An antibody Fv against a Rho-binding antiterminator

Our target is a Rho-binding antiterminator from an unclassified Glaciecola, possibly just one domain of it. The site centers on a helical face, acidic at one end and hydrophobic and aromatic further along, flanked by strands and loops.

Target sequence: MITCKAHDYLEIACMYRLRVRLYMLNGDLIEGLALDTTRTVDNQEAILLERDHDPIKIALIGIESMESITHNSYFSKVDISRV

Starting Fv: VH: QVKLQQSGAEFVKAGASVKLSCKTSGYSSTVKGYHWVKQSPGQGLEWIGEIFRHIDITNYNQKFKGKATLTVDKSSSTAYMHLNSLTSEDSAVYYCTSMGRHSDSWGQGTTVTVSS VL: DIELTQSPLSLPVSLGDQASISCTSSQSLAVSKDNTLLHWYLQKPGQSPKLLIYTLSNRASGVPDRFSGSGSGTDFTLKISRVEAADLGIYFCSQTLQGPHTFGGGTKLEIK

Co-folded model of the target and the binder:
């Protein structure tokens, strides 16, 4: 379950083009520039990250937490899929 | 389409306070937060600050710290800005805007006129 | 604070002309090669500002393709390829890279 707070942090990351590190539930780490919120072809909520010019879509439900690499006044690290 | 309806014009004495409102309608659940902007003759547009709907973050332009206080009432989808200790320099049009990346919505503006 | 300087202050044009408005930032607004947090607004007489261009060159919803934004580093340009009466008003550039967010001083696009 993705909370309203988690959606707001994802929006902040996209709105201000923060560089983030995603801690995936499967143990992977994915880094990139947050571009937008969108949907996968399977209609799952996703974040669009820019990595080496090719943006990728990452389903929100697969994300455990998001850490900002970019220094900012909004967050350092926040939970996405875990309450 | 998100619409922002701002409260009516304010005519107040110097030293008084005013609370401006900004009510969201239409797709209000998509609004993540608000910006407030001051427009005065000769100074153009000044960002006052931002407030988020669900997270406990409010950021102010240093120029407006102590002057402006931003709040949100989630149950009524209404943002508020309280301006205290008003002077003639606070006479301006004040806008609220919804946060967005591809489009935005601006309220119609609230004119505040401060008399000595 | 990041300062944005616009020129010209006033830009008289004939309908159908191309118009070009400049915005210069006191520091770079780029987050990456393809991502620059510089935006353009149009305020028509008696109206609120409306977003025109976001993130350097992306047109907001409903904005015609005769509007284009470009630039690099600290120097940015808004172009209107064929000015129409509906385009008249005051244009502002804006940055959201760093708080406080700031606006340029405005450029008034007007007939003759």
């Amino acid at each position: 379950m993705i909370t309203c707070k988690a959606h707001d942090y994802l929006e902040i990351a996209c709105m201000y083009r923060l560089r983030v590190r995603l801690y995936m539930l499967n143990g992977d780490l994915i880094e990139g520039l947050a571009l937008d919120t969108t949907r996968t072809v399977d209609n799952q909520e996703a974040i669009l990250l820019e990595r080496d010019h090719d943006p990728i879509k990452i389903a929100l439900i697969g994300i455990e937490s998001m850490e900002s690499i970019t220094h900012n006044s909004y967050f350092s690290k926040v939970d996405i899929s875990r309450v | 389409q998100v619409k922002l309806q701002q409260s009516g014009a304010e005519f107040v004495k110097a030293g008084a306070s005013v609370k401006l409102s900004c009510k969201t309608s239409g797709y209000s659940s998509t609004v993540k937060g608000y910006h407030w902007v001051k427009q005065s003759p000769g100074q153009g547009l000044e960002w006052i600050g931002e407030i988020f709907r669900h997270i406990d973050i409010t950021n102010y332009n240093q120029k407006f710290k102590g002057k402006a206080t931003l709040t949100v009432d989630k149950s009524s989808s209404t943002a508020y800005m309280h301006l205290n200790s008003l002077t003639s320099e606070d006479s301006a049009v004040y806008y609220c805007t919804s946060m967005g990346r591809h489009s935005d919505s601006w309220g119609q503006g609230t004119t505040v006129t401060v008399s000595s | 604070d990041i300062e944005l300087t616009q020129s010209p202050l006033s830009l008289p044009v004939s309908l159908g002309d191309q118009a070009s408005i400049s915005c210069t930032s006191s520091q770079s607004l780029a987050v990456s090669k393809d991502n620059t947090l510089l935006h353009w607004y149009l305020q028509k007489p008696g109206q609120s500002p409306k977003l025109l261009i976001y993130t350097l060159s992306n047109r907001a919803s409903g904005v015609p393709d005769r509007f284009s934004g470009s630039g690099s580093g600290t120097d940015f340009t808004l172009k209107i390829s064929r000015v129409e009466a509906a385009d008249l008003g005051i244009y502002f550039c804006s940055q959201t890279l760093q708080g406080p967010h700031t606006f340029g001083g405005g450029t008034k696009l007007e007939i003759k």

The complexes are predicted and the outcomes computed from their interfaces; nothing here is measured. Binder residues carry H: or L: for heavy or light chain, numbered sequentially along each, and target residues have no prefix. Each step modifies the parent sequence, the best design so far, and is compared with it.

We begin with H:N59F in CDR-H2, which ranks lower. The asparagine hydrogen-bonds to S73 in a target loop. Phenylalanine rests against S73 and Y74 but cannot make that bond. Contacts shift elsewhere too, with new hydrogen bonds to D8 and Y16 but less packing on D8, Y16 and R17.

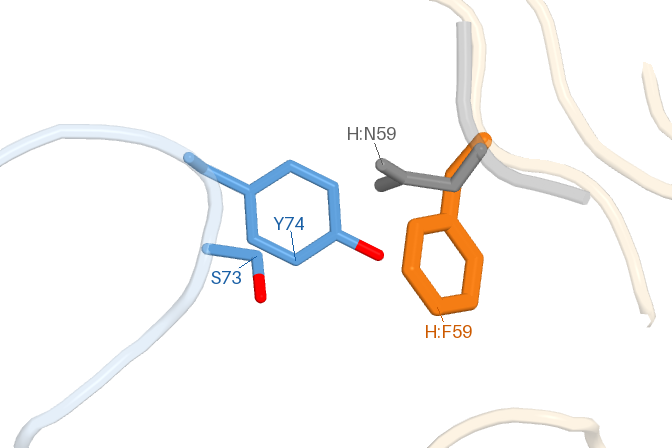
H:N59F beside S73 and Y74, with the old side chain gray, the new one orange and target residues blue. Throughout, dashed lines are the polar contacts of just the one model drawn; only those that persist from model to model count as bonds in the text.

With L:G99L in CDR-L3, predicted binding is unchanged. Glycine has no lasting contact, and leucine only grazes S73 and Y74, probably burying too little surface to matter. We keep the glycine.

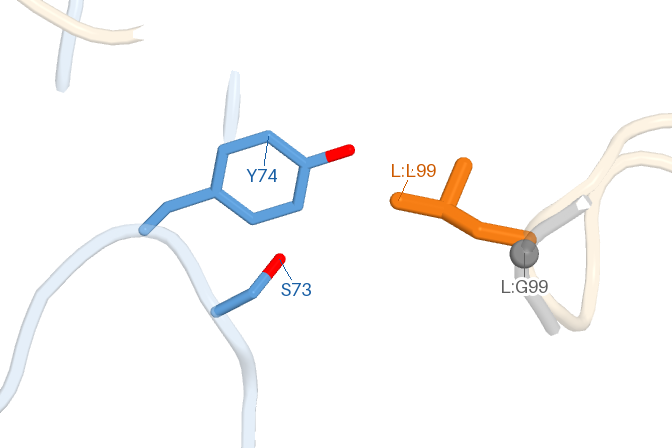
L:G99L with target residues S73 and Y74.

H:N59D scores below the parent sequence. Aspartate is about the size of asparagine, but it is charged and its side chain cannot donate a hydrogen bond. It merely brushes S73 and Y74, and some packing on D8, R17 and D36 disappears. Both replacements here lose the S73 bond, which suggests that the neutral amide matters.

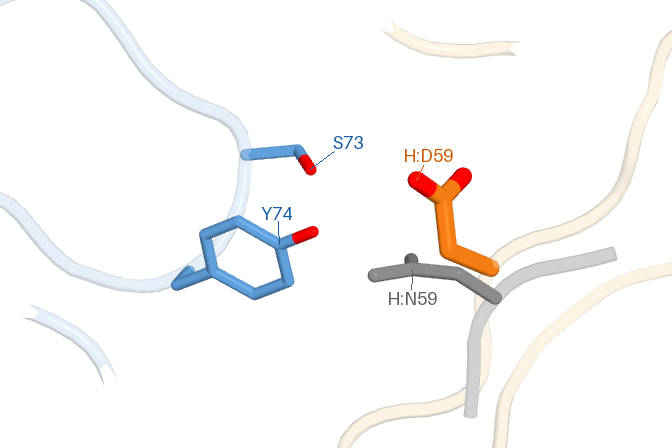
H:N59D with target residues S73 and Y74.

Next, H:R53F in CDR-H2 is predicted to be tolerated. Neither side chain makes steady contact with the target, which may be why trading a charge for a ring matters so little. The arginine stays.

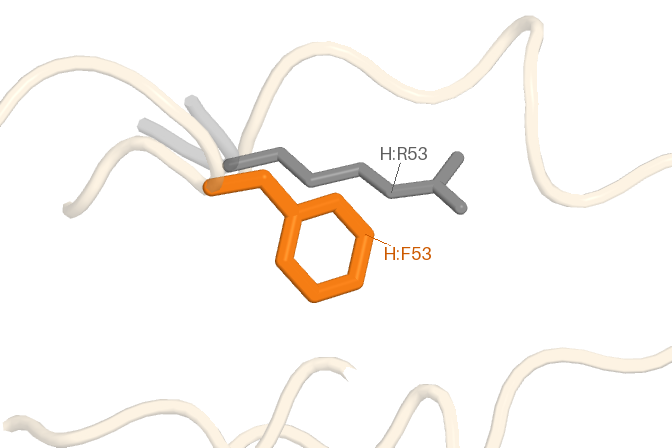
H:R53F, with no target residue close enough to draw.

One position back, H:F52L ranks about level. Phenylalanine lies against both I12 on the helix and Y74 on the loop. Leucine keeps only Y74, while H:H54 gains a hydrogen bond to D8, perhaps compensating. A ring seems optional here, but the swap is not adopted.

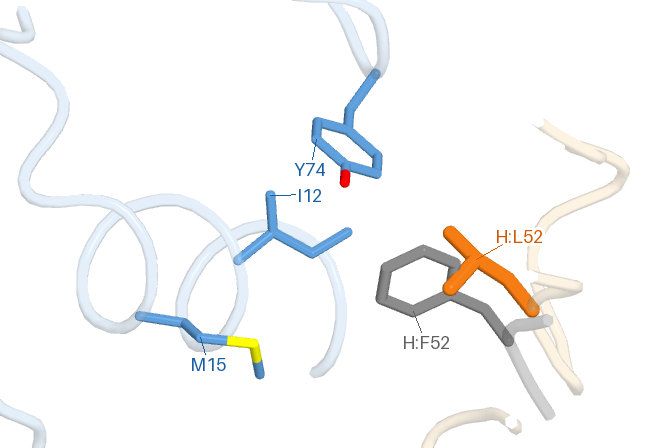
H:F52L with target residues I12, M15 and Y74.

The combination H:H54N + H:M99F + L:V31N + L:L37Y ranks far lower. In the parent sequence, H:H54 in CDR-H2 meets C4 and D8, and H:M99 in CDR-H3 meets M15. In CDR-L1, L:V31 lies against R17 and L33, and L:L37 against Y16 and R17. The variant cannot be placed reliably on the target, so we have no new contacts to read. Added bulk or lost hydrophobic packing could be responsible, but no single swap can be blamed.

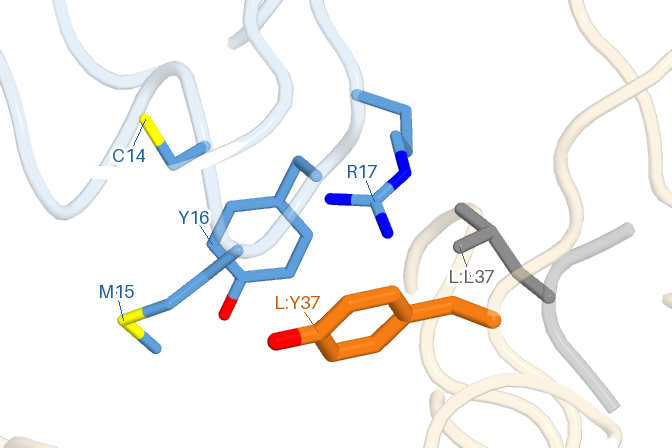
L:L37Y with target residues C14, M15, Y16 and R17.

H:K32N in CDR-H1 leaves predicted binding essentially unchanged. Lysine lies along D8 and E11, whereas the shorter, neutral asparagine reaches only D8, and L:N35 loses its packing on R17. Even beside two acids, the positive charge appears dispensable. The parent sequence stands.

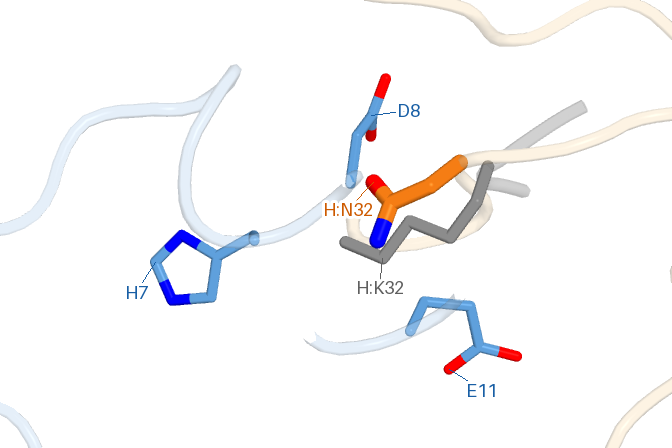
H:K32N with target residues H7, D8 and E11.

With H:R101K in CDR-H3, the modelled interface improves. Arginine packs against E11, C14, M15 and D36, forms salt bridges with E11 and D36, and hydrogen-bonds to T37, but it also sits near the like charge of R17. Lysine keeps the D36 salt bridge and bonds to the backbone of T37. It makes fewer contacts, yet its smaller charged tip may fit this spot while avoiding R17. This becomes the parent sequence.

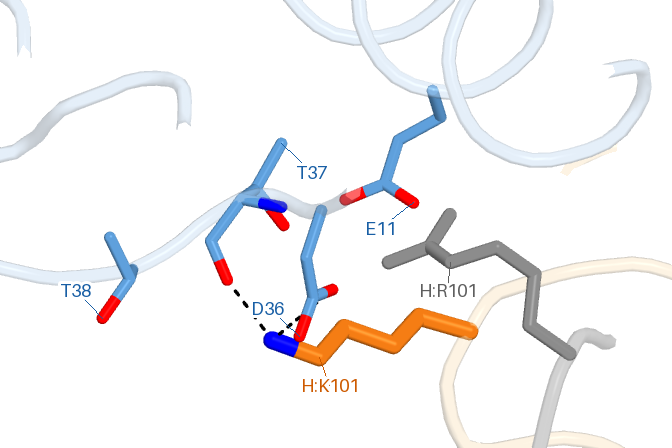
H:R101K with target residues E11, D36, T37 and T38, the old binder laid onto the new pose.

H:E50I in CDR-H2 is predicted to be severely damaging. The glutamate hydrogen-bonds to both Y16 and Y74 and packs against the latter, linking the helix and the loop. Isoleucine cannot accept hydrogen bonds from tyrosine hydroxyls, and no dependable complex emerges. I infer that this glutamate is an anchor.

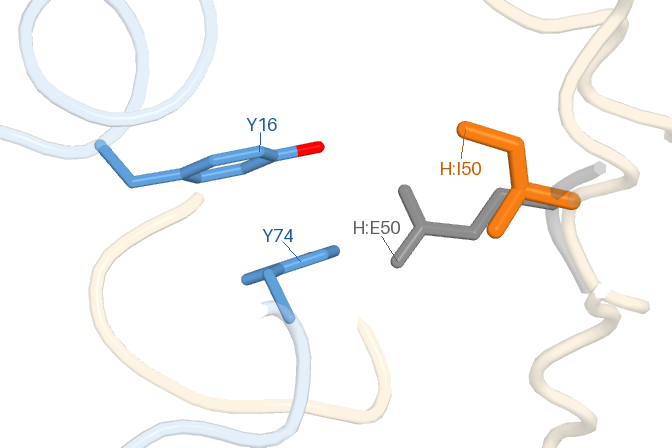
H:E50I with target residues Y16 and Y74, the variant laid onto the earlier design's pose.

For H:S103T in CDR-H3, the ranking hardly moves. Threonine adds a methyl group, but neither residue holds a contact with the target. We stay with serine at this step.

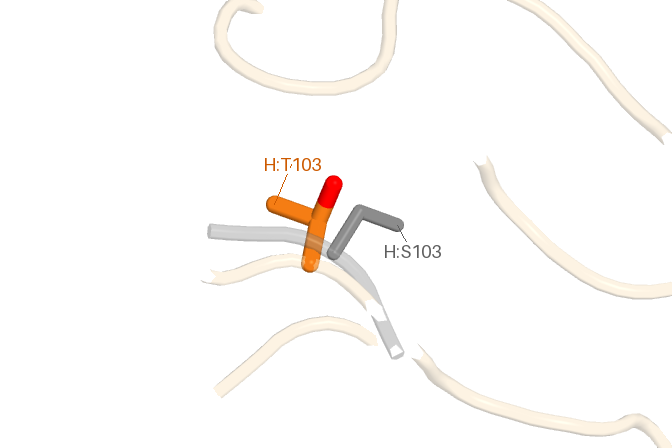
H:S103T, with no target residue near enough to draw.

H:K32L scores above the parent sequence. By now the lysine forms a salt bridge with D8 as well as packing on D8 and E11. Leucine gives up the bridge and keeps the packing, and H:K101 gains a hydrogen bond to T37. Acidic side chains have nonpolar stems, and leucine may cover them without the cost of burying a charge. We carry it forward.

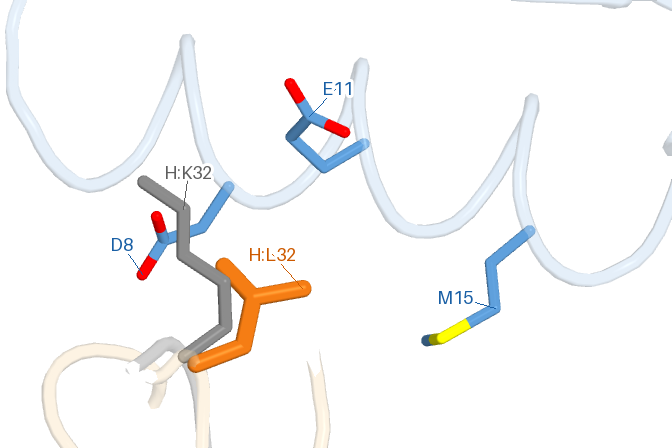
H:K32L with target residues D8, E11 and M15.

Together, H:I55V + H:I57V + H:M99K + H:S103T rank higher. In CDR-H2, H:V55 keeps the isoleucine's contacts with D8 and Y9 and adds I12, while H:V57 still rests on Y74. H:K99 lies against M15 as methionine did, presumably through its long carbon chain, and H:T103 remains out of contact. Elsewhere, H:L32 reaches I12, H:H54 reaches K5, and L:D34 no longer sits near the like charge of target E50. The smaller valines may let the helix settle closer, but we cannot divide the credit. All four swaps enter the parent sequence.

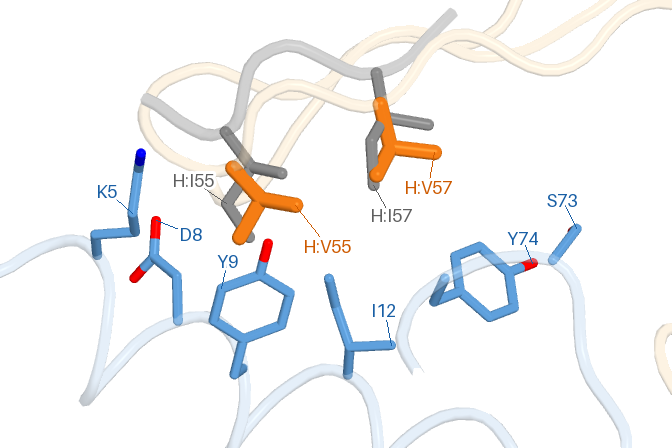
H:I55V and H:I57V with target residues K5, D8, Y9, I12, S73 and Y74.

With H:L32Y, predicted binding is sharply reduced. Leucine now touches D8, E11, I12 and M15, and tyrosine keeps all but I12. That difference alone hardly explains so large a drop, though the rigid ring may fit poorly against the helix. Leucine stays.

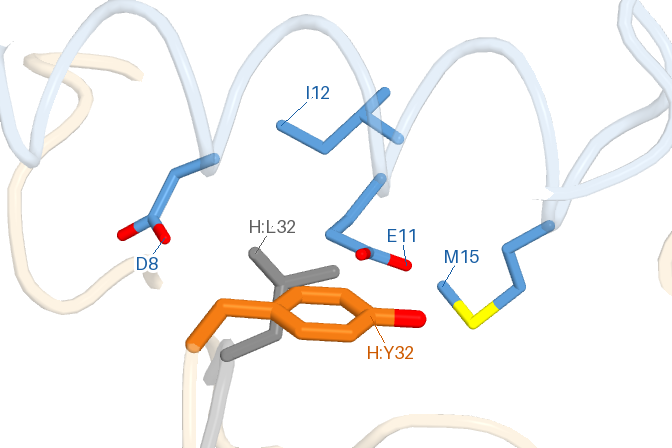
H:L32Y with target residues D8, E11, I12 and M15.

Under H:L32I + H:V55I + H:K101R + L:S32A, the modelled interface deteriorates. H:I32, branched closer to the backbone than leucine, misses I12, while H:I55 keeps the valine's partners. In this parent sequence, H:K101 packs on E11 and bonds to T37, including its backbone; arginine loses the backbone bond. In CDR-L1, alanine removes the hydroxyl that bonds to target E50 and only skims L33. Any of these losses could contribute, and the set is dropped.

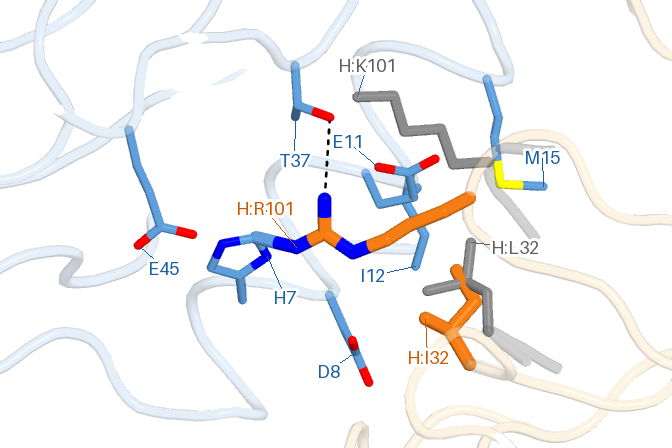
H:K101R and H:L32I with target residues H7, D8, E11, I12, M15, T37 and E45.

H:L32K + H:V55I + H:K101R + L:T96S scores far below the parent sequence. H:K32 regains the D8 salt bridge but loses I12 and M15, and H:I55 retains only Y9. H:R101 trades packing on E11 for a salt bridge with D36 and keeps the bonds to T37. In CDR-L3, L:S96 touches Y16 as threonine did. The added salt bridges apparently cannot offset the lost packing. This agrees with the single swaps at H:32 and H:101, although the four effects cannot be separated here.

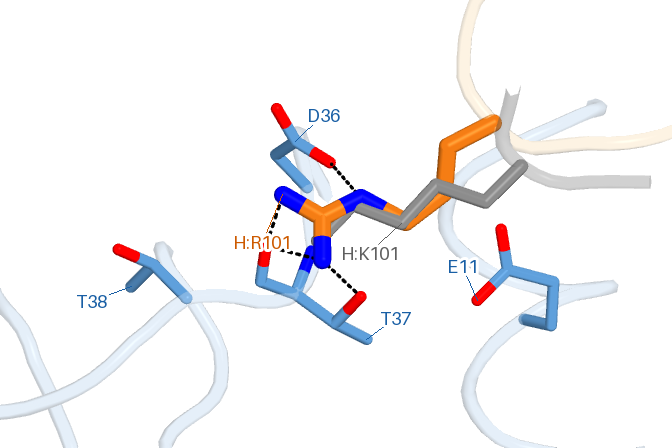
H:K101R with target residues E11, D36, T37 and T38.

The best design overall is therefore H:K32L + H:I55V + H:I57V + H:M99K + H:R101K + H:S103T, with the light chain unaltered. It ranks far higher than the start, and its interface is predicted with confidence.

Final Fv: VH: QVKLQQSGAEFVKAGASVKLSCKTSGYSSTVLGYHWVKQSPGQGLEWIGEIFRHVDVTNYNQKFKGKATLTVDKSSSTAYMHLNSLTSEDSAVYYCTSKGKHTDSWGQGTTVTVSS VL: DIELTQSPLSLPVSLGDQASISCTSSQSLAVSKDNTLLHWYLQKPGQSPKLLIYTLSNRASGVPDRFSGSGSGTDFTLKISRVEAADLGIYFCSQTLQGPHTFGGGTKLEIK

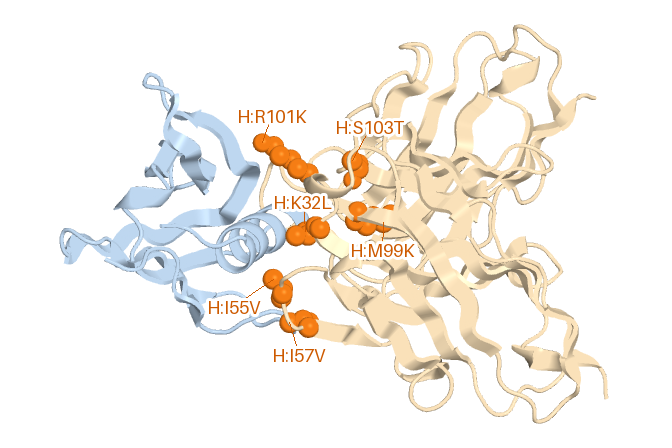
The whole final complex, with the target pale blue, the binder pale orange and side chains that differ from the start as orange spheres.

So what does this target want? Along the helix, the predictions favor aliphatic packing, especially leucine at H:32 across D8, E11, I12 and M15. Valines at H:55 and H:57 and lysine at H:99 fit well, though they are supported only as a group. At H:52, phenylalanine and leucine both serve against Y74.

Around that packing, the predictions favor specific polar partners: glutamate at H:50 for Y16 and Y74, asparagine at H:59 for S73, and lysine over arginine at H:101 for T37. The light chain completes the modelled interface, with L:S32 and L:N35 bonding to target E50, and L:V31, L:L37, L:T96 and L:H101 covering Y16, R17 and L33, though none of these is tested alone.

The predictions argue against tyrosine at H:32, against removing the hydrogen-bonding groups at H:50 and H:59, and against choosing a positive residue simply because an acid is nearby. Swaps at positions with little target contact, such as H:53, H:103 and L:99, offer no predicted gain on their own.